Shaping an antibody interface against a DUF952 protein

The starting design was an antibody Fv that sat against the DUF952 domain-containing protein from Aquisalinus mainly through its heavy chain. All structures and binding effects described here were computed, and none was measured.

Target sequence: MEPTIIYRLLTEEDWSAARADALVPRRAIDEADGYFHLSAENQLIETANLHFDGTDTLFALGFDAAALEADLKWEMAPKRGQEFPHFYGDALRVKHADRLLRLDRRPGGSFAVTGMDSL

Starting design: VH: EVQLVQSGAEVKKPGSSVKVSCKASGGTLYYYRVSWVRQAPGQGLEWMGGYKPQARVANYAQKFQGRVTITADESTSTAYMELSSLRSEDTAVYYCARYDYPDDDGYYSGGGYLLYWGQGTLVTVSS VL: DIQMTQSPSSLSASVGDRVTITCRASQSIETFLNWYQQKPGKAPKLLIYDASSLESGVPSRFSGSGSGTDFTLTISSLQPEDFATYYCQQVYSVITTFGQGTKLEIK

Predicted complex (target, then binder):
Amino acid sequence: MEPTIIYRLLTEEDWSAARADALVPRRAIDEADGYFHLSAENQLIETANLHFDGTDTLFALGFDAAALEADLKWEMAPKRGQEFPHFYGDALRVKHADRLLRLDRRPGGSFAVTGMDSL
Amino acid sequence: EVQLVQSGAEVKKPGSSVKVSCKASGGTLYYYRVSWVRQAPGQGLEWMGGYKPQARVANYAQKFQGRVTITADESTSTAYMELSSLRSEDTAVYYCARYDYPDDDGYYSGGGYLLYWGQGTLVTVSS
Amino acid sequence: DIQMTQSPSSLSASVGDRVTITCRASQSIETFLNWYQQKPGKAPKLLIYDASSLESGVPSRFSGSGSGTDFTLTISSLQPEDFATYYCQQVYSVITTFGQGTKLEIK
Repeated sequence: MEPTIIYRLLTEEDWSAARADALVPRRAIDEADGYFHLSAENQLIETANLHFDGTDTLFALGFDAAALEADLKWEMAPKRGQEFPHFYGDALRVKHADRLLRLDRRPGGSFAVTGMDSL
Repeated sequence: EVQLVQSGAEVKKPGSSVKVSCKASGGTLYYYRVSWVRQAPGQGLEWMGGYKPQARVANYAQKFQGRVTITADESTSTAYMELSSLRSEDTAVYYCARYDYPDDDGYYSGGGYLLYWGQGTLVTVSS
Repeated sequence: DIQMTQSPSSLSASVGDRVTITCRASQSIETFLNWYQQKPGKAPKLLIYDASSLESGVPSRFSGSGSGTDFTLTISSLQPEDFATYYCQQVYSVITTFGQGTKLEIK
């Protein structure tokens, strides 16, 4: 069975900071809500399209859900009609990432995965 | 439709405490941050703090740190704000308000917006 | 805390006028700014979120613009029901702050 991978969307700036600090940066929404917002693979593109209108390149840092399990909760997002993975741990560490995706906005405006590196 | 109904007006003496309730109907507080915002007579809006019931995380404005406690009871869909060591300048209308977002799991949104507001609770502090 | 300064503190205008209210942040808040309307004796009402997005049910004569530190709320053709006080709010920080308010009086 293949591992379930869950993703943190990062801007180029976020990814640059994450590499430098070895820690995924919290955003204001994570601090206010009390967890890291993550996405399942099938949620990734829609989340990118909904929230990142102002950029053409994103990265998605992928984590094995089993590695985060102790602090991971799948919680309902009523407007999206589905559960999303929320990570309640104190730190989300780059060294625990399984992979890195590159996403680029296509002509016509939707993001697509354009690259993947194993980590 | 989400509605927030607050407890009634209170008259308090300096040095005492007040606890204002905010009950939600037509929706839940569990997934959403709740804020308390006060307004002294003739003055502007002043954010006091907020609470996320799901994660049980509170954040407070520095001015109120140490005097305010915001909590919620999910079983009753009720948020609470308690302000201690009351002074005359704490006389104000106290609003509860619930955040909303363009969608419920806003990865990049900077904090949403206060969409649903209670009717306000007047707290008068007089000697 | 991030300080939000509104200008003017008050103004009077006639029905049909174009009105502009400004809000300045003490540091960049990107586009994380909301606008609210409050009528006497009522709770505030959301008008605009994310600097320029119009909330559902808000008349199209209201618009918002700006990013960084300088933001504006515009009413393109003032109506009698627009008598109110207007507040900006930054939501860039978890410690959110409101501007001091702008009271709009209709002549």

Binder residues carry H: for the heavy chain or L: for the light chain, and target residues have no prefix. Numbering is sequential along each chain.

CDR-H3 stretched from R8 and F52 across to the target loop around K79. CDR-H1 and CDR-H2 supplied H:R33 and H:K52, both forming salt bridges with D33, while L:V94 rested against E31 and A32. This design served as the current lead until a variant surpassed it.

Trial 1 combined H:A55→H in CDR-H2 with H:Y108→Q in CDR-H3. The alanine had rested on G34 and the tyrosine on F52. In terms of predicted binding, the pair was a large step backward. The variant could not be placed reliably on the target; crowding at G34 or loss of aromatic packing might have been responsible.

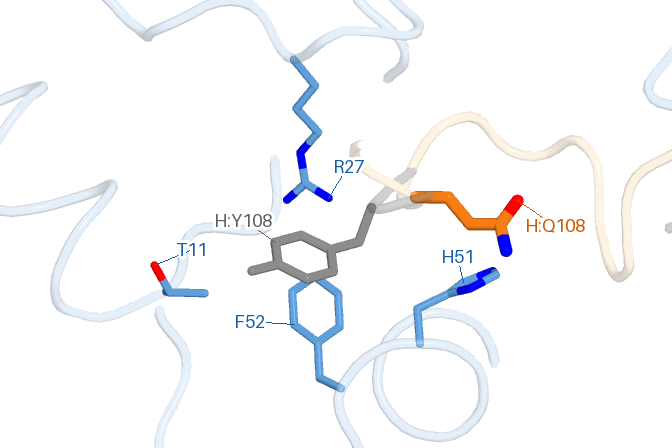
H:Y108→Q near R27, H51 and F52, with the old side chain gray, the new one orange and target residues blue. Each close-up shows one of several predicted models, with close polar atoms joined by dashes; the text follows the consensus of the predictions, so the two can differ.

Trial 2 paired H:Y32→N in CDR-H1 with H:D100→G in CDR-H3. The tyrosine had grazed P78, and the aspartate had formed a salt bridge with K79. The computed verdict was much poorer binding. No dependable pose emerged. Glycine removed a charge and may have loosened the loop, but the two mutations could not be judged separately.

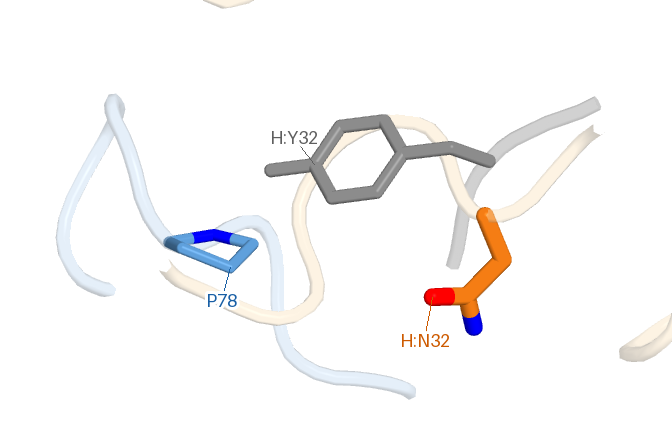
H:Y32→N beside P78, overlaid on the earlier pose.

Trial 3 introduced H:K52→N and H:D104→E. Besides pairing with D33, the lysine had hydrogen-bonded to Y35, while the CDR-H3 aspartate had lain along A77, P78 and K79, bonding to the K79 backbone. The variant was predicted to be far less able to bind. Its placement was uncertain, although either a lost positive charge or a longer acidic side chain could have upset those polar contacts.

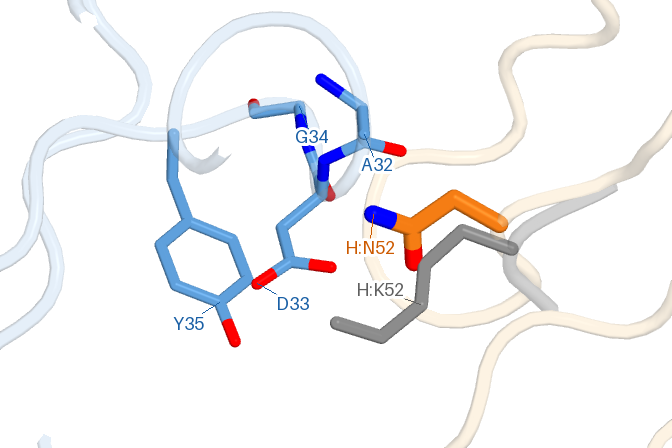
H:K52→N near D33 and Y35, overlaid on the earlier pose.

Trial 4 made H:N59→L in CDR-H2 and H:Y107→F in CDR-H3. The asparagine had brushed E31 and A32, and the tyrosine had packed against R8, L9 and F52. With both included, the binder was expected to fall far short of the current lead. Each mutation removed a polar group, but there was no trustworthy pose to show which mattered.

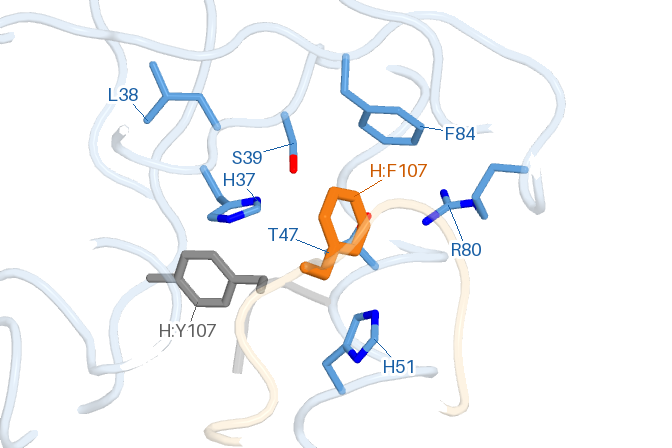
H:Y107→F near H37, T47, H51 and F84.

Trial 5 tested H:Y31→W in CDR-H1 with H:D103→F in CDR-H3. The tyrosine had touched M76 and P78, while the aspartate had hydrogen-bonded to H51 and leaned on R80. There was reason to expect much weaker binding. The complex was poorly defined, perhaps because a bulkier ring did not fit or the bond to H51 was missed.

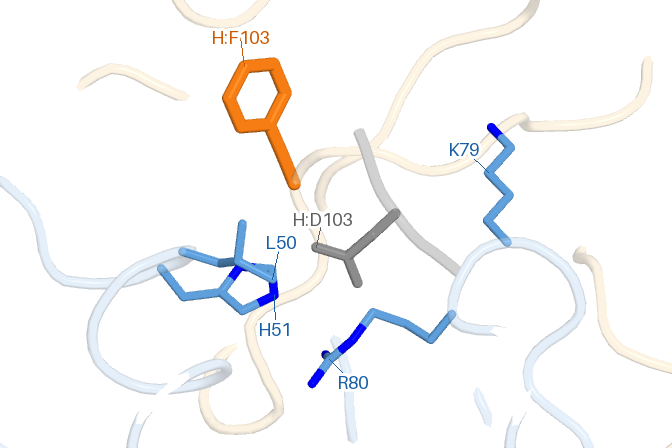
H:D103→F near H51, K79 and R80, overlaid on the earlier pose.

Trial 6 combined H:Y31→K, at the same M76 and P78 contact, with H:G111→R, at a CDR-H3 glycine that had just reached I29. The model estimated that binding was sharply diminished. It found no convincing arrangement. A charge beside nonpolar residues, or a large side chain where there had been none, could have been costly.

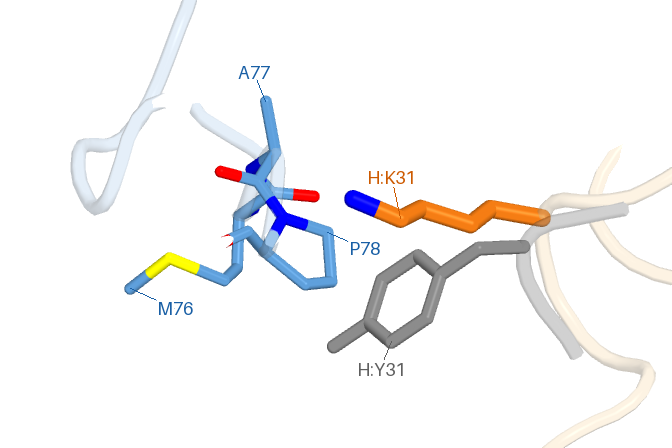
H:Y31→K near M76 and P78, overlaid on the earlier pose.

Trial 7 joined H:R33→K to H:Y107→W. The arginine had touched A32 and paired with D33, and the tyrosine had met R8, L9 and F52. For modelled binding, this was a major setback, and the starting design remained the current lead. With no reliable pose, crowding by tryptophan and altered charge pairing both remained possible causes.

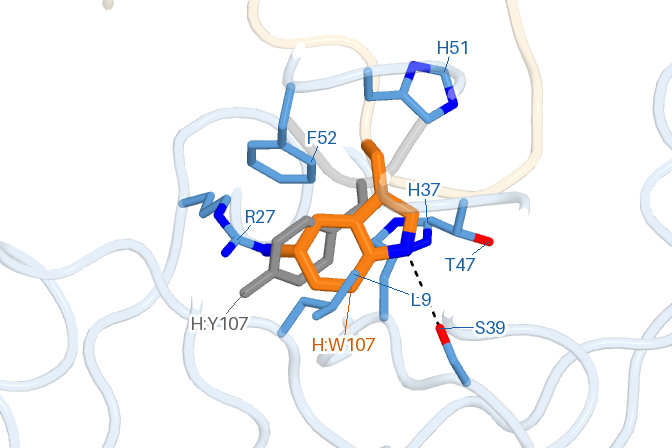
H:Y107→W near L9, R27, H37 and F52.

Trial 8 made H:Y107→P alone, removing the ring that had lain against R8, L9 and F52. The prediction was improved binding, and the variant became the current lead. Proline settled against H37 instead. A smaller nonpolar residue may have suited this site, or proline may have steadied the loop.

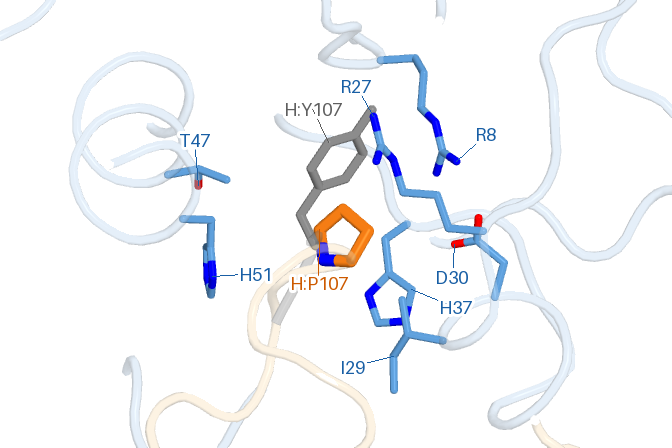
H:Y107→P near R8, R27, H37 and H51.

Trial 9 added H:G112→R in CDR-H3 and L:Y92→R in CDR-L3. The glycine had made no lasting target contact, and the tyrosine had only skimmed A28. This variant was predicted to be far better able to bind, and both mutations were carried forward.

H:R112 lay against I29 and formed a salt bridge with D33. L:R92 packed against A28 and E31, formed a salt bridge with E31, and shared a backbone hydrogen bond with A32. The pose shifted: H:K52 traded D33 for E75, H:R33 left A32, and H:Y32 closed onto P78. Matching positive charges to this acidic helix probably helped, although the trial did not divide the credit between the arginines.

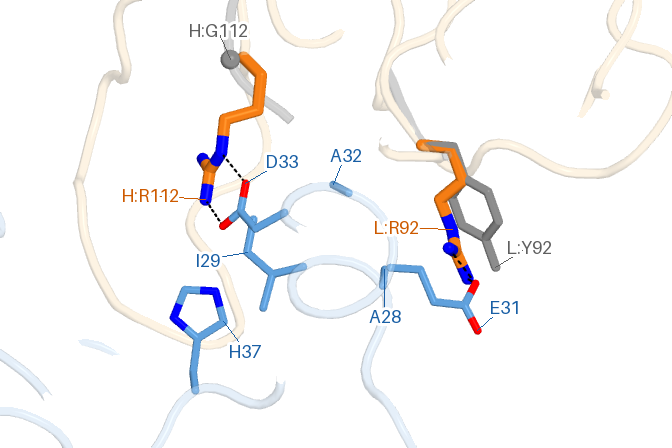
L:Y92→R and H:G112→R near A28, I29, E31 and D33, with the old binder overlaid on the new pose.

Trial 10 made H:L115→G at a CDR-H3 position with no persistent target contact. With this mutation, the binder was expected to track the current lead closely, and it was not adopted. Glycine also stayed clear of the target. Elsewhere, H:D105 lost H37, F84 and H86, while H:P107 gained contacts with H37 and F84 and H:R33 bonded to the A32 backbone, so the changes may have cancelled.

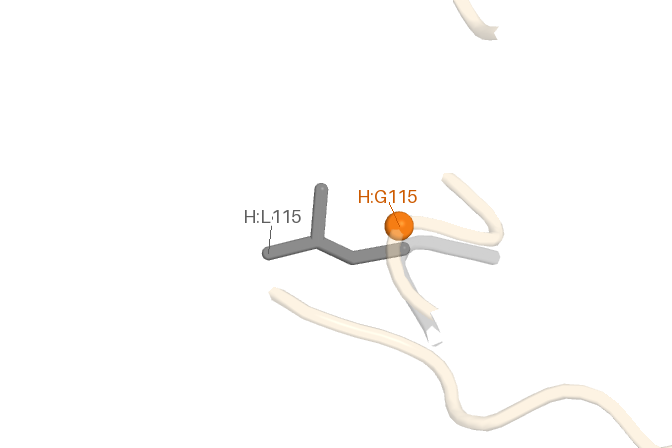
H:L115→G, with no target residue close enough to draw.

Trial 11 tested H:Y31→M, where the tyrosine now rested on M76. Binding was expected to be neither stronger nor weaker, so tyrosine stayed. Methionine reached both M76 and P78, while H:K52 lost its packing against E75. A flexible nonpolar side chain apparently could stand in for the ring.

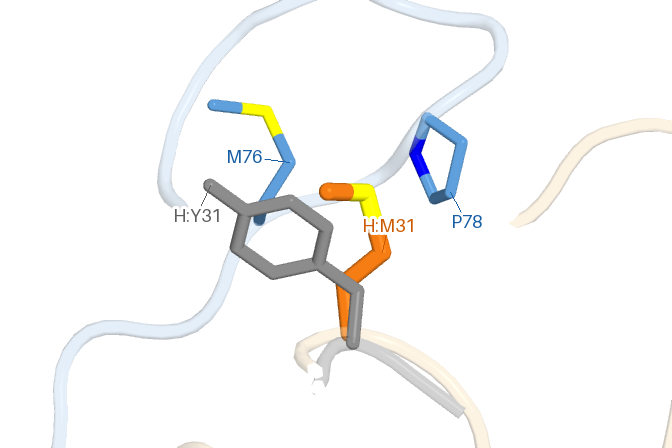
H:Y31→M beside M76 and P78.

Trial 12 combined H:Y99→M and H:P107→M in CDR-H3. The tyrosine had no stable target contact, while the proline by now touched R27, H51 and F52. The model estimated that the pair boosted binding, and both entered the current lead. H:M107 kept proline's partners and added I29, and H:R112 gained packing against A32. Methionine may have filled the site more fully without a rigid aromatic ring, although H:M99, still off the interface, could have helped indirectly.

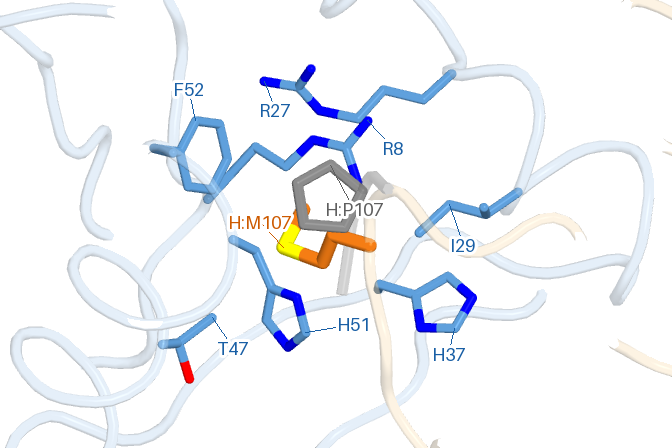
H:P107→M among R27, I29, H51 and F52.

Trial 13 made H:R33→K alone, at an arginine now hydrogen-bonded to the D33 backbone. In predicted binding, this was neither a gain nor a loss, and arginine was retained. Lysine held no lasting target contact, and H:M107 lost touch with R27. The backbone bond thus seemed dispensable here, though the arginine may have mattered in the earlier pose against which trial 7 was judged.

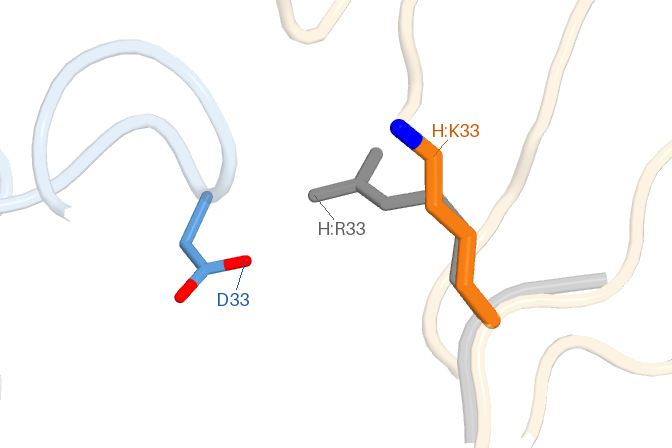
H:R33→K beside D33.

Trial 14 tested L:R92→K, replacing the arginine that engaged A28, E31 and A32. The computed result was much poorer binding, and the mutation was dropped. The variant had no well-defined pose. Because lysine kept the charge, the site probably depended on arginine's longer reach or its flat guanidinium group, which can pair with both oxygens of a carboxylate.

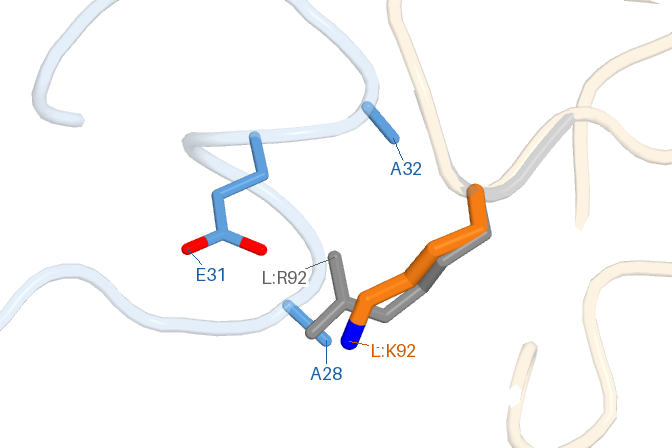
L:R92→K near A28, E31 and A32, overlaid on the earlier pose.

Trial 15 paired H:Q54→F in CDR-H2 with L:R92→N. The glutamine had rested on E75 and hydrogen-bonded to E83 and the M76 backbone, while the arginine had held A28, E31 and A32. The variant was predicted to be far less able to bind and was set aside. Phenylalanine still touched E75 but lacked the hydrogen bonds, and asparagine only grazed the helix. Either loss could have contributed, and a new contact between H:Y108 and T47 evidently did not compensate.

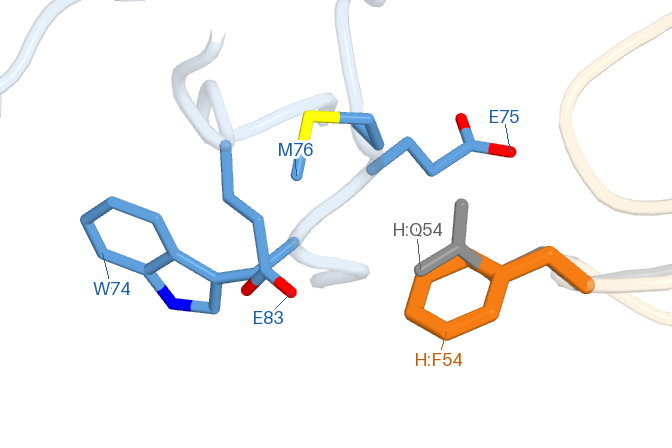
H:Q54→F near W74, E75, M76 and E83.

The best design came from trial 12 and was predicted to bind far better than the start, with a confidently modelled interface. It carried H:Y99→M, H:Y107→M, H:G112→R and L:Y92→R.

Final design: VH: EVQLVQSGAEVKKPGSSVKVSCKASGGTLYYYRVSWVRQAPGQGLEWMGGYKPQARVANYAQKFQGRVTITADESTSTAYMELSSLRSEDTAVYYCARMDYPDDDGMYSGGRYLLYWGQGTLVTVSS VL: DIQMTQSPSSLSASVGDRVTITCRASQSIETFLNWYQQKPGKAPKLLIYDASSLESGVPSRFSGSGSGTDFTLTISSLQPEDFATYYCQQVRSVITTFGQGTKLEIK

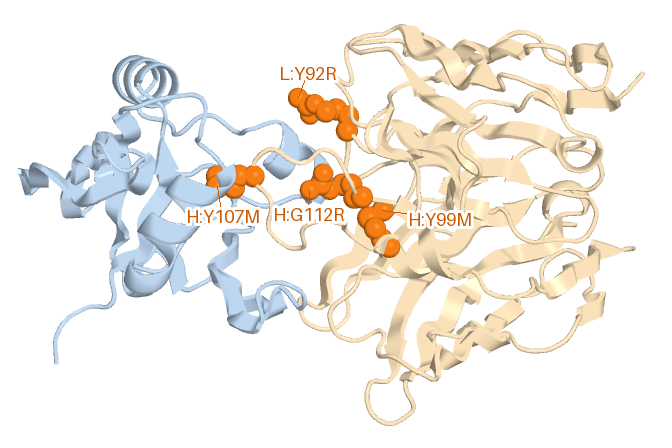
The final complex, with the target pale blue, the binder pale orange and side chains differing from the start as orange spheres.

Against this target, the predictions favored arginines facing the acidic helix, L:R92 at E31 and H:R112 at D33, with L:F32 packed alongside on A28, I29 and A32. They favored a nonpolar, nonaromatic residue such as H:M107 against R27, I29, H51 and F52, with the ring of H:Y108 nearby. The favored interface also retained a positive H:K52 at E75, a polar H:Q54 at M76 and E83, and backbone hydrogen bonds from H:Y101 and H:P102 to K79. Either H:Y31 or H:M31 served against M76.

The clearest thing to avoid was replacing L:R92, even with lysine. The predictions also disfavored paired mutations that removed polar contacts or added bulk in the heavy-chain loops, although those results warned against the combinations rather than any single mutation.